Amino acid replacements in a minibinder designed against an amino acid-binding protein

The target was an amino acid-binding protein from a Rhodospirillaceae bacterium, possibly a single domain of it.

Target sequence: MPVDVRIAISCADRSGLLATITGRLFDLGADLGDTTFAVIGTSAEFTSMVSLPDTISAEFTKSELSKLDKTKITNISVEPYNLRSTHVEKKHITHQIELHGADRPGLIARLAEVFAEFGANILRMDSEHIVEEYKVNYVIRFEVWIPNTRAKSCLSAADNVASSLGLICKTIAL

Starting binder sequence: NRQLRRLQQLYQEAQRLIRSGRMTRERNLPYFLEMSQIVDDNPDDPRYREVFREFRQAFREYAAQ

Computed backbone of the complex, before any changes:
Amino acid sequence: MPVDVRIAISCADRSGLLATITGRLFDLGADLGDTTFAVIGTSAEFTSMVSLPDTISAEFTKSELSKLDKTKITNISVEPYNLRSTHVEKKHITHQIELHGADRPGLIARLAEVFAEFGANILRMDSEHIVEEYKVNYVIRFEVWIPNTRAKSCLSAADNVASSLGLICKTIAL
Amino acid sequence: NRQLRRLQQLYQEAQRLIRSGRMTRERNLPYFLEMSQIVDDNPDDPRYREVFREFRQAFREYAAQ
């Protein structure tokens, strides 16, 4: 029986890091499920749901991954993960929402509260400061699942919060 | 050198499976595991790492087709 694991790696960013990690997992016979990879500052974060072949243990996988960049890896975990839930409905992204403007304290919290109020699930969120000419702008990106019956209201509420804070809000339905 | 010859033999066997279209991820894994151990046992000789790198690249290219 294949073993399902959750793999998480934190390390200093470098060119080719994702290719190195995923290539070694491929070499080991692993199949990647849901995966995220992001660079924040000088650090990279890799998280993946992975199915390992019967012949490869979680501990062996961790050992092999640790060898890839010993001087730059700051944390690595490979933990068994139980994917056999018959009651879990996988939610997919229904909307992408991008907000752009000046950074303000509590901005992400206020926007997240709107999504929570309407029963939406935030599946991914990132933010960054972007230097444009003579100012620094803040960009926030949400990828969310919003219940179909509440989507218009939810997006209107998010837009109202954005407008009250002087932010431009763009939404794309998928 | 006995271990280097073994490493090269494993690579040649894997190459034959690749050229005949019979290689699979399941069949490749035992080659990877044994070759990886031989390379780990010989860290000071770059020829081991080079053969292993060629092996890994050959299978990845094959699998992408």

All structures and effects described here were computed rather than measured.

The first mutant combined Phe32Tyr and Asp40Glu in the binder's second helix with Arg60Lys in its third, and probably lowered the modelled affinity. Originally, Phe32 packed against target Asp27 and Leu28, Asp40 paired with target Lys67, and Arg60 paired with target Asp27. Although each replacement was conservative, the mutant could not be placed reliably, and their effects could not be separated.

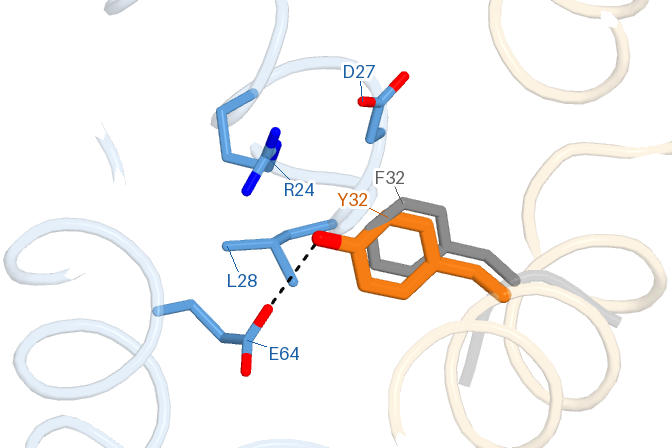
Phe32Tyr near target Arg24, Asp27, Leu28 and Glu64, with the old side chain gray, the new one orange and target residues blue. These views use one predicted model apiece and draw its polar contacts as dashes; the description keeps to bonds found in a majority of the models.

With Phe59Val, Arg60His and Ala63Arg in the third helix, the target was predicted to be held far more weakly. All three original residues lay against target Phe26, whereas the mutant's position was uncertain. Shrinking one side chain, enlarging another and removing the arginine may together have spoiled the fit around that ring.

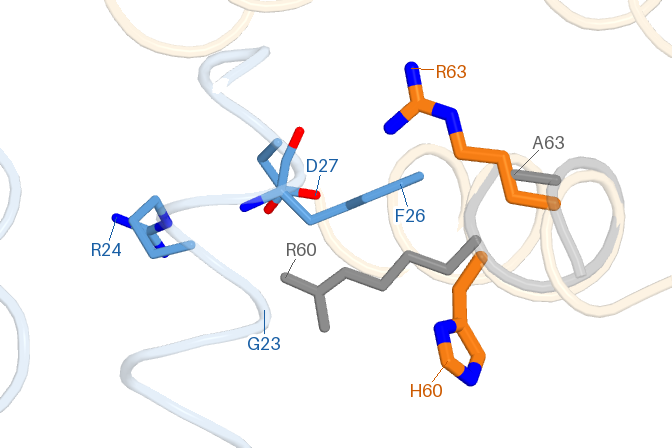
Arg60His and Ala63Arg overlaid on the earlier pose, near target Gly23, Arg24, Phe26 and Asp27.

Arg25Gln, in the second helix, likely made the binder looser than the starting design. Arg25 had formed a salt bridge with target Asp31 and hydrogen bonds to the loop backbone at Gly29 and Ala30. No dependable complex emerged with glutamine, which is shorter and lacks the charge needed for that bridge.

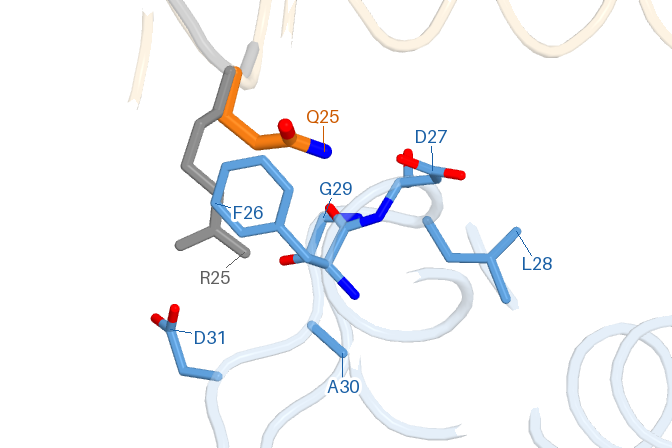
Arg25Gln overlaid on the earlier pose, near target residues Phe26 through Asp31.

Swapping in Leu33Ile, also in the second helix, gave a stronger predicted binder. Both isomers packed against target Ile56 and Phe60, but binder Phe32 now reached target Glu64, and binder Ser36 gained hydrogen bonds to Glu64 and Lys67. The differently branched side chain may have let the helix settle closer to these residues. Ile33 was carried forward.

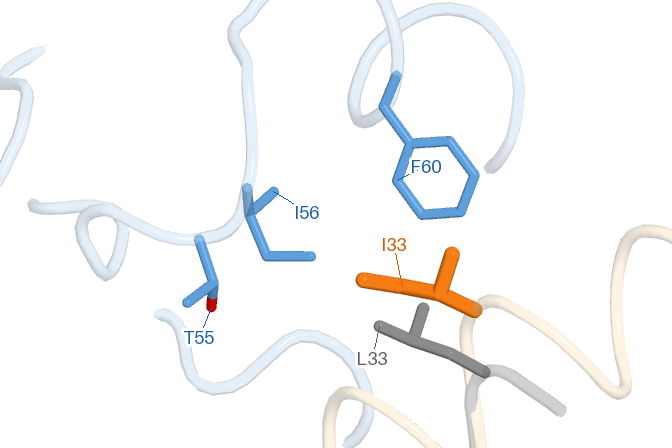
Leu33Ile beside target Thr55, Ile56 and Phe60.

The binder bearing Phe52His, in the third helix, fell far short of the best design so far in the predictions. Phe52 had made no lasting contact with the target, so the contacts did not explain why the mutant lacked a well-defined pose. The phenyl ring may have supported the binder's own fold.

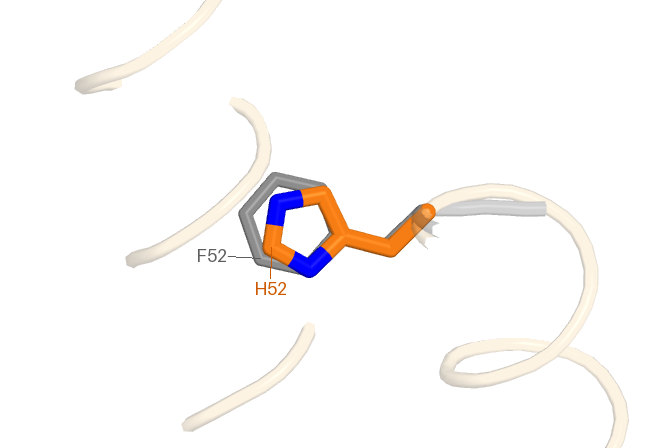
Phe52His overlaid on the earlier pose, with no target residue near enough to be drawn.

For the mutant carrying Leu29Trp in the second helix, the computed association was strongly disfavored. Leu29 had nestled among target Leu28, Pro53 and Ile56, and the mutant found no convincing placement. This hydrophobic patch seemed to suit the shape of leucine, with perhaps too little room for an indole ring.

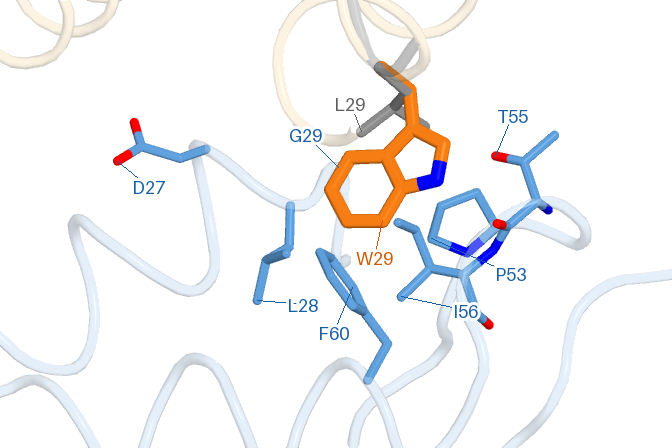
Leu29Trp overlaid on the earlier pose, near target Leu28, Pro53, Ile56 and their neighbors.

Per the model, Phe32Tyr, now made alone in the Ile33 design, probably boosted affinity greatly. Tyrosine preserved the ring's packing against target Arg24, Asp27, Leu28, Phe60 and Glu64 and added a hydrogen bond to Glu64. Its hydroxyl apparently satisfied a nearby carboxylate at no cost in packing. Tyr32 was retained, although it had been part of the first, lower-ranked combination.

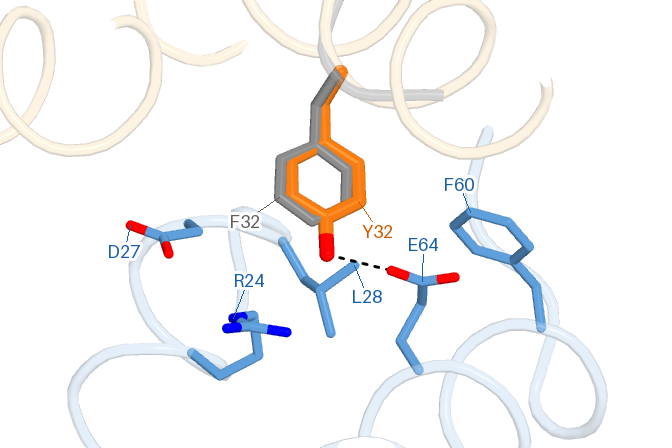
Phe32Tyr among target Arg24, Asp27, Leu28, Phe60 and Glu64.

When Arg60Lys was introduced alone, the predicted hold on the target became much weaker. Lysine kept the salt bridge with target Asp27 and the packing on Phe26, but lost both the packing and the backbone hydrogen bond at Gly23. Positive charge thus seemed insufficient without the reach and hydrogen bonding of the guanidinium group.

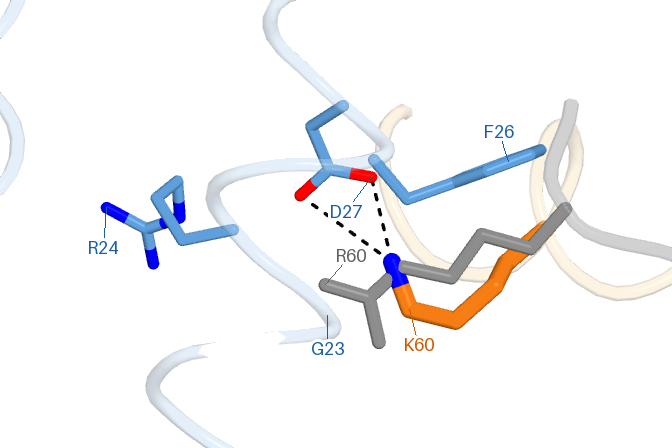
Arg60Lys near target Gly23, Arg24, Phe26 and Asp27.

Ser36Arg, in the second helix, likely made the binder far looser than the best design so far. Serine had hydrogen-bonded to target Glu64 and Lys67. Arginine formed a salt bridge with Glu64 but brought its charge close to target Arg24 and Lys67. Its bulk and the like charges around it probably outweighed the new pairing.

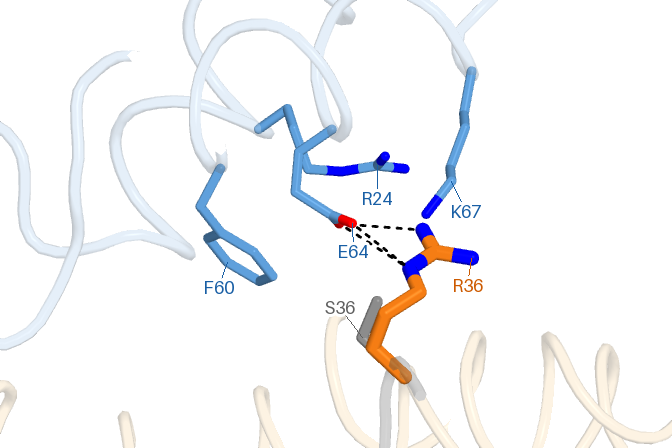
Ser36Arg near target Arg24, Phe60, Glu64 and Lys67.

Swapping in Tyr32His left a much weaker predicted binder. Tyrosine had combined broad packing with its hydrogen bond to target Glu64, while the histidine mutant had no trustworthy pose. The smaller, more polar ring presumably could not both cover target Leu28 and Phe60 and reach the carboxylate.

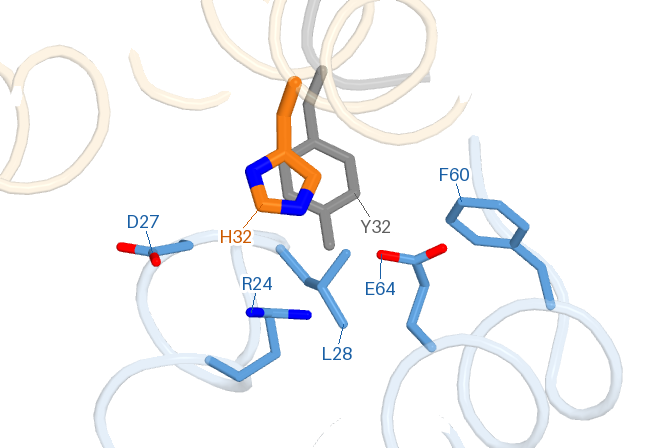
Tyr32His among target Arg24, Asp27, Leu28, Phe60 and Glu64.

The binder bearing Arg25Glu underperformed the best design so far by a wide computed margin, and its placement was unresolved. The replacement reversed the charge that had paired with target Asp31 and removed the donors serving the adjacent loop backbone. Together with Arg25Gln, this suggested a need for a long, positive side chain.

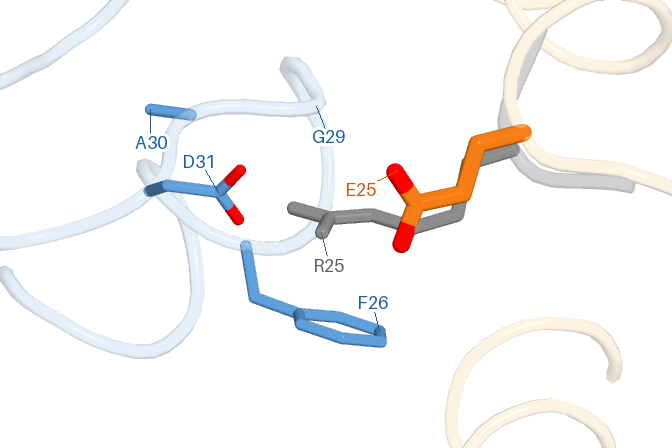
Arg25Glu overlaid on the earlier pose, near target Phe26, Gly29, Ala30 and Asp31.

With Tyr32Gln, the modelled association was heavily disfavored, and no clear binding arrangement was found. Glutamine can donate hydrogen bonds, but it has no ring to lay against target Leu28 and Phe60. As with histidine, polarity apparently could not substitute for a large aromatic surface.

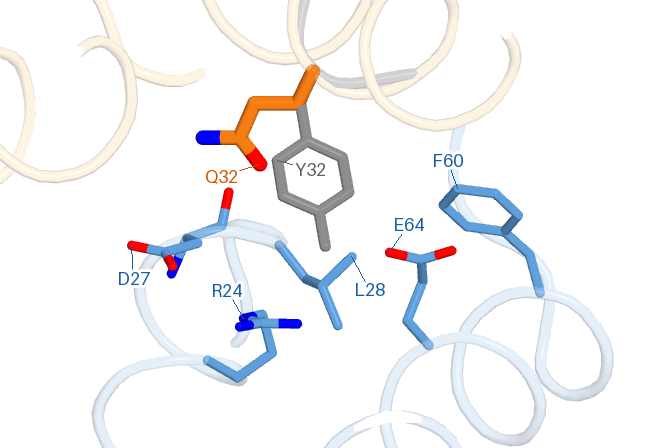
Tyr32Gln overlaid on the earlier pose, near target Arg24, Asp27, Leu28, Phe60 and Glu64.

According to the model, Ser36His probably lowered affinity sharply. The serine's hydrogen bonds to target Glu64 and Lys67 had no identifiable counterpart, since the mutant could not be positioned with certainty. Because histidine is mostly neutral, size offered a simpler explanation than charge for both replacements at this position.

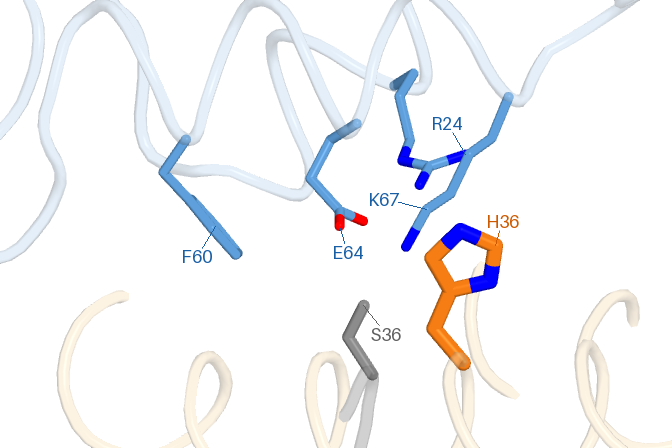
Ser36His near target Arg24, Phe60, Glu64 and Lys67.

With Leu29Lys, Arg56Lys and Arg60Asn together, the target was expected to be held far more weakly, and the complex was poorly defined. Lys29 put a charge where leucine had met the target's hydrophobic patch, while the other replacements removed the third-helix arginines that paired with target Asp27. Any of these could have contributed.

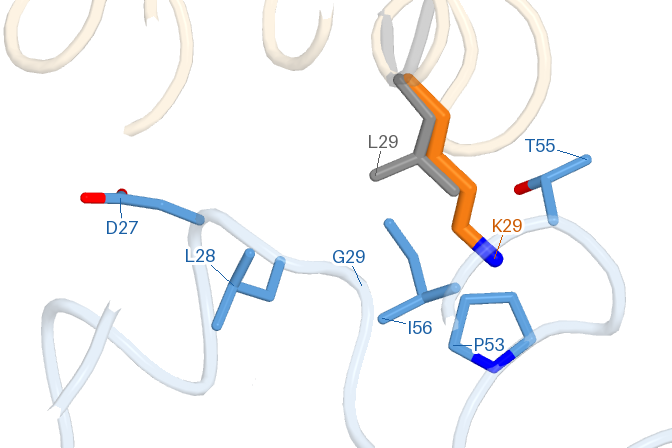
Leu29Lys overlaid on the earlier pose, near target Leu28, Pro53, Ile56 and their neighbors.

Ile33Gln and Asp41Gln in the second helix, combined with Arg49Glu in the third, likely made the binder tighter than the best design so far. Gln33 kept the packing on target Ile56 and Phe60 and added a hydrogen bond to the Thr55 backbone, although binder Arg25 lost its bond to the Gly29 backbone. Positions 41 and 49 made no persistent target contact before or after. The new hydrogen bond was a plausible cause, but no replacement was tested alone, and all three were carried forward.

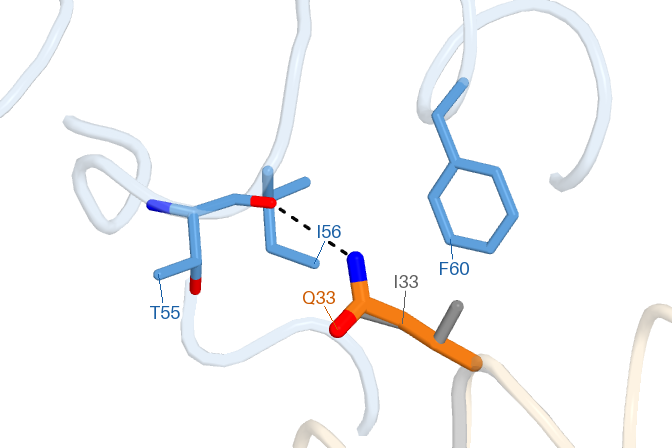
Ile33Gln beside target Thr55, Ile56 and Phe60.

Swapping in Leu29Met, Phe52Met and Arg56Lys produced a far weaker predicted binder with no settled pose. Leu29 had packed into the hydrophobic patch, Phe52 had only grazed target Glu64, and Arg56 had engaged target Arg24 and Asp27. Hydrophobicity and charge were preserved, so side-chain shape may have mattered, though the responsible position was unclear.

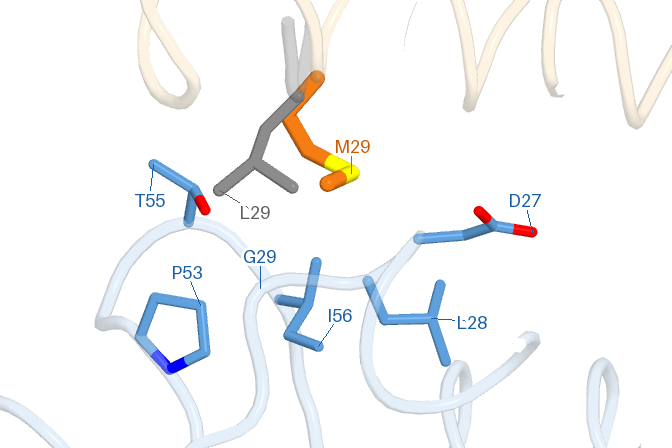
Leu29Met near target Leu28, Pro53, Ile56 and their neighbors.

The binder bearing Arg56Gln alone ranked far below the best design so far in the calculations. Arginine had packed against target Arg24 and Asp27 and formed a salt bridge with the latter, whereas glutamine only hydrogen-bonded to Arg24. The lost bridge and packing appeared to be worth more than relief from the like charge of Arg24.

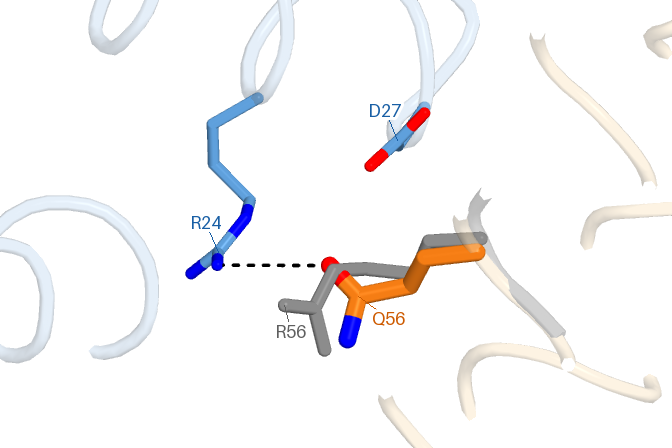
Arg56Gln near target Arg24 and Asp27.

For the mutant carrying Gln33Leu, Ser36Met and Phe52Tyr, the predicted association was strongly disfavored. Leu33 still packed on target Ile56 and Phe60 but lacked the bond to Thr55. Met36 traded the hydrogen bond to target Glu64 for packing on Phe60 and Glu64, and Tyr52 made no lasting contact. Binder Arg25 regained its Gly29 bond, but Tyr32 lost its bond to Glu64 and its packing on Arg24 and Phe60. Methionine may have crowded the tyrosine, although this was not isolated.

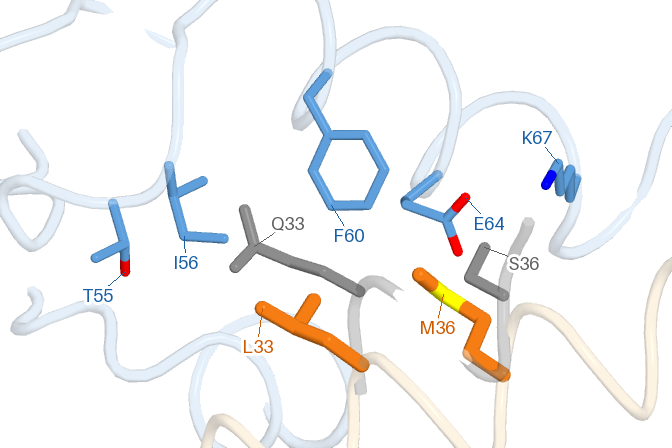
Gln33Leu and Ser36Met near target Thr55, Ile56, Phe60, Glu64 and Lys67.

Per the model, Ser36Tyr, Arg56Thr and Arg60Gln together probably reduced affinity greatly, and no credible pose was obtained. A large ring replaced the serine bonded to target Glu64, and neutral residues replaced both partners of target Asp27. The result agreed with the single replacements at these positions but could not be assigned to any one.

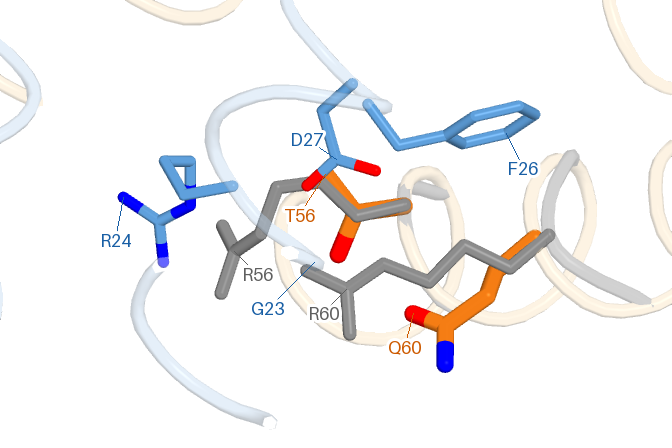
Arg60Gln and Arg56Thr overlaid on the earlier pose, near target Gly23, Arg24, Phe26 and Asp27.

The best design overall differed from the start by Phe32Tyr, Leu33Gln, Asp41Gln and Arg49Glu. It ranked far above the starting design in predicted binding, and its interface was modelled with confidence.

Final binder sequence: NRQLRRLQQLYQEAQRLIRSGRMTRERNLPYYQEMSQIVDQNPDDPRYEEVFREFRQAFREYAAQ

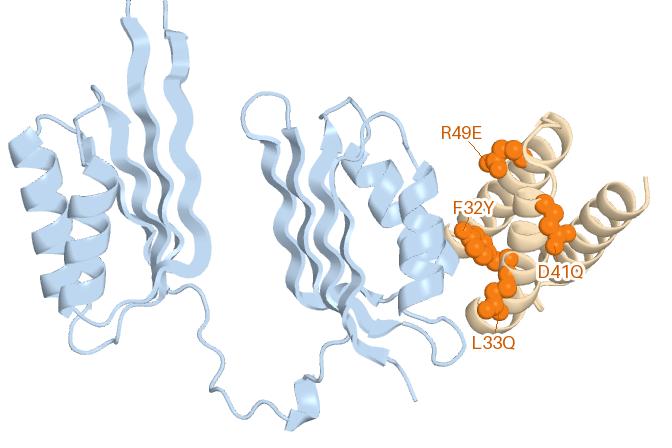
The final complex, with the target pale blue, the binder pale orange and side chains that differ from the start shown as orange spheres.

The predictions favored a binder with arginine at position 25, facing target Asp31 and the adjoining loop backbone, and at positions 56 and 60, facing target Asp27. Between these charged sites, they favored leucine at 29 against target Leu28, Pro53 and Ile56, and tyrosine at 32, where the ring packed broadly and the hydroxyl could reach Glu64. Position 33 suited a side chain that packed on target Ile56 and Phe60, with glutamine also reaching the Thr55 backbone in the best combination. Position 36 suited the small, polar serine beside Glu64. Binder Phe59 and Ala63 against target Phe26, and Asp40 paired with Lys67, completed the interface but were never varied alone.

The predictions argued against replacing the interface arginines, even with lysine at 60, and against tryptophan at 29, smaller polar residues at 32 and bulky residues at 36. They also favored keeping Phe52, despite its minimal contact with the target.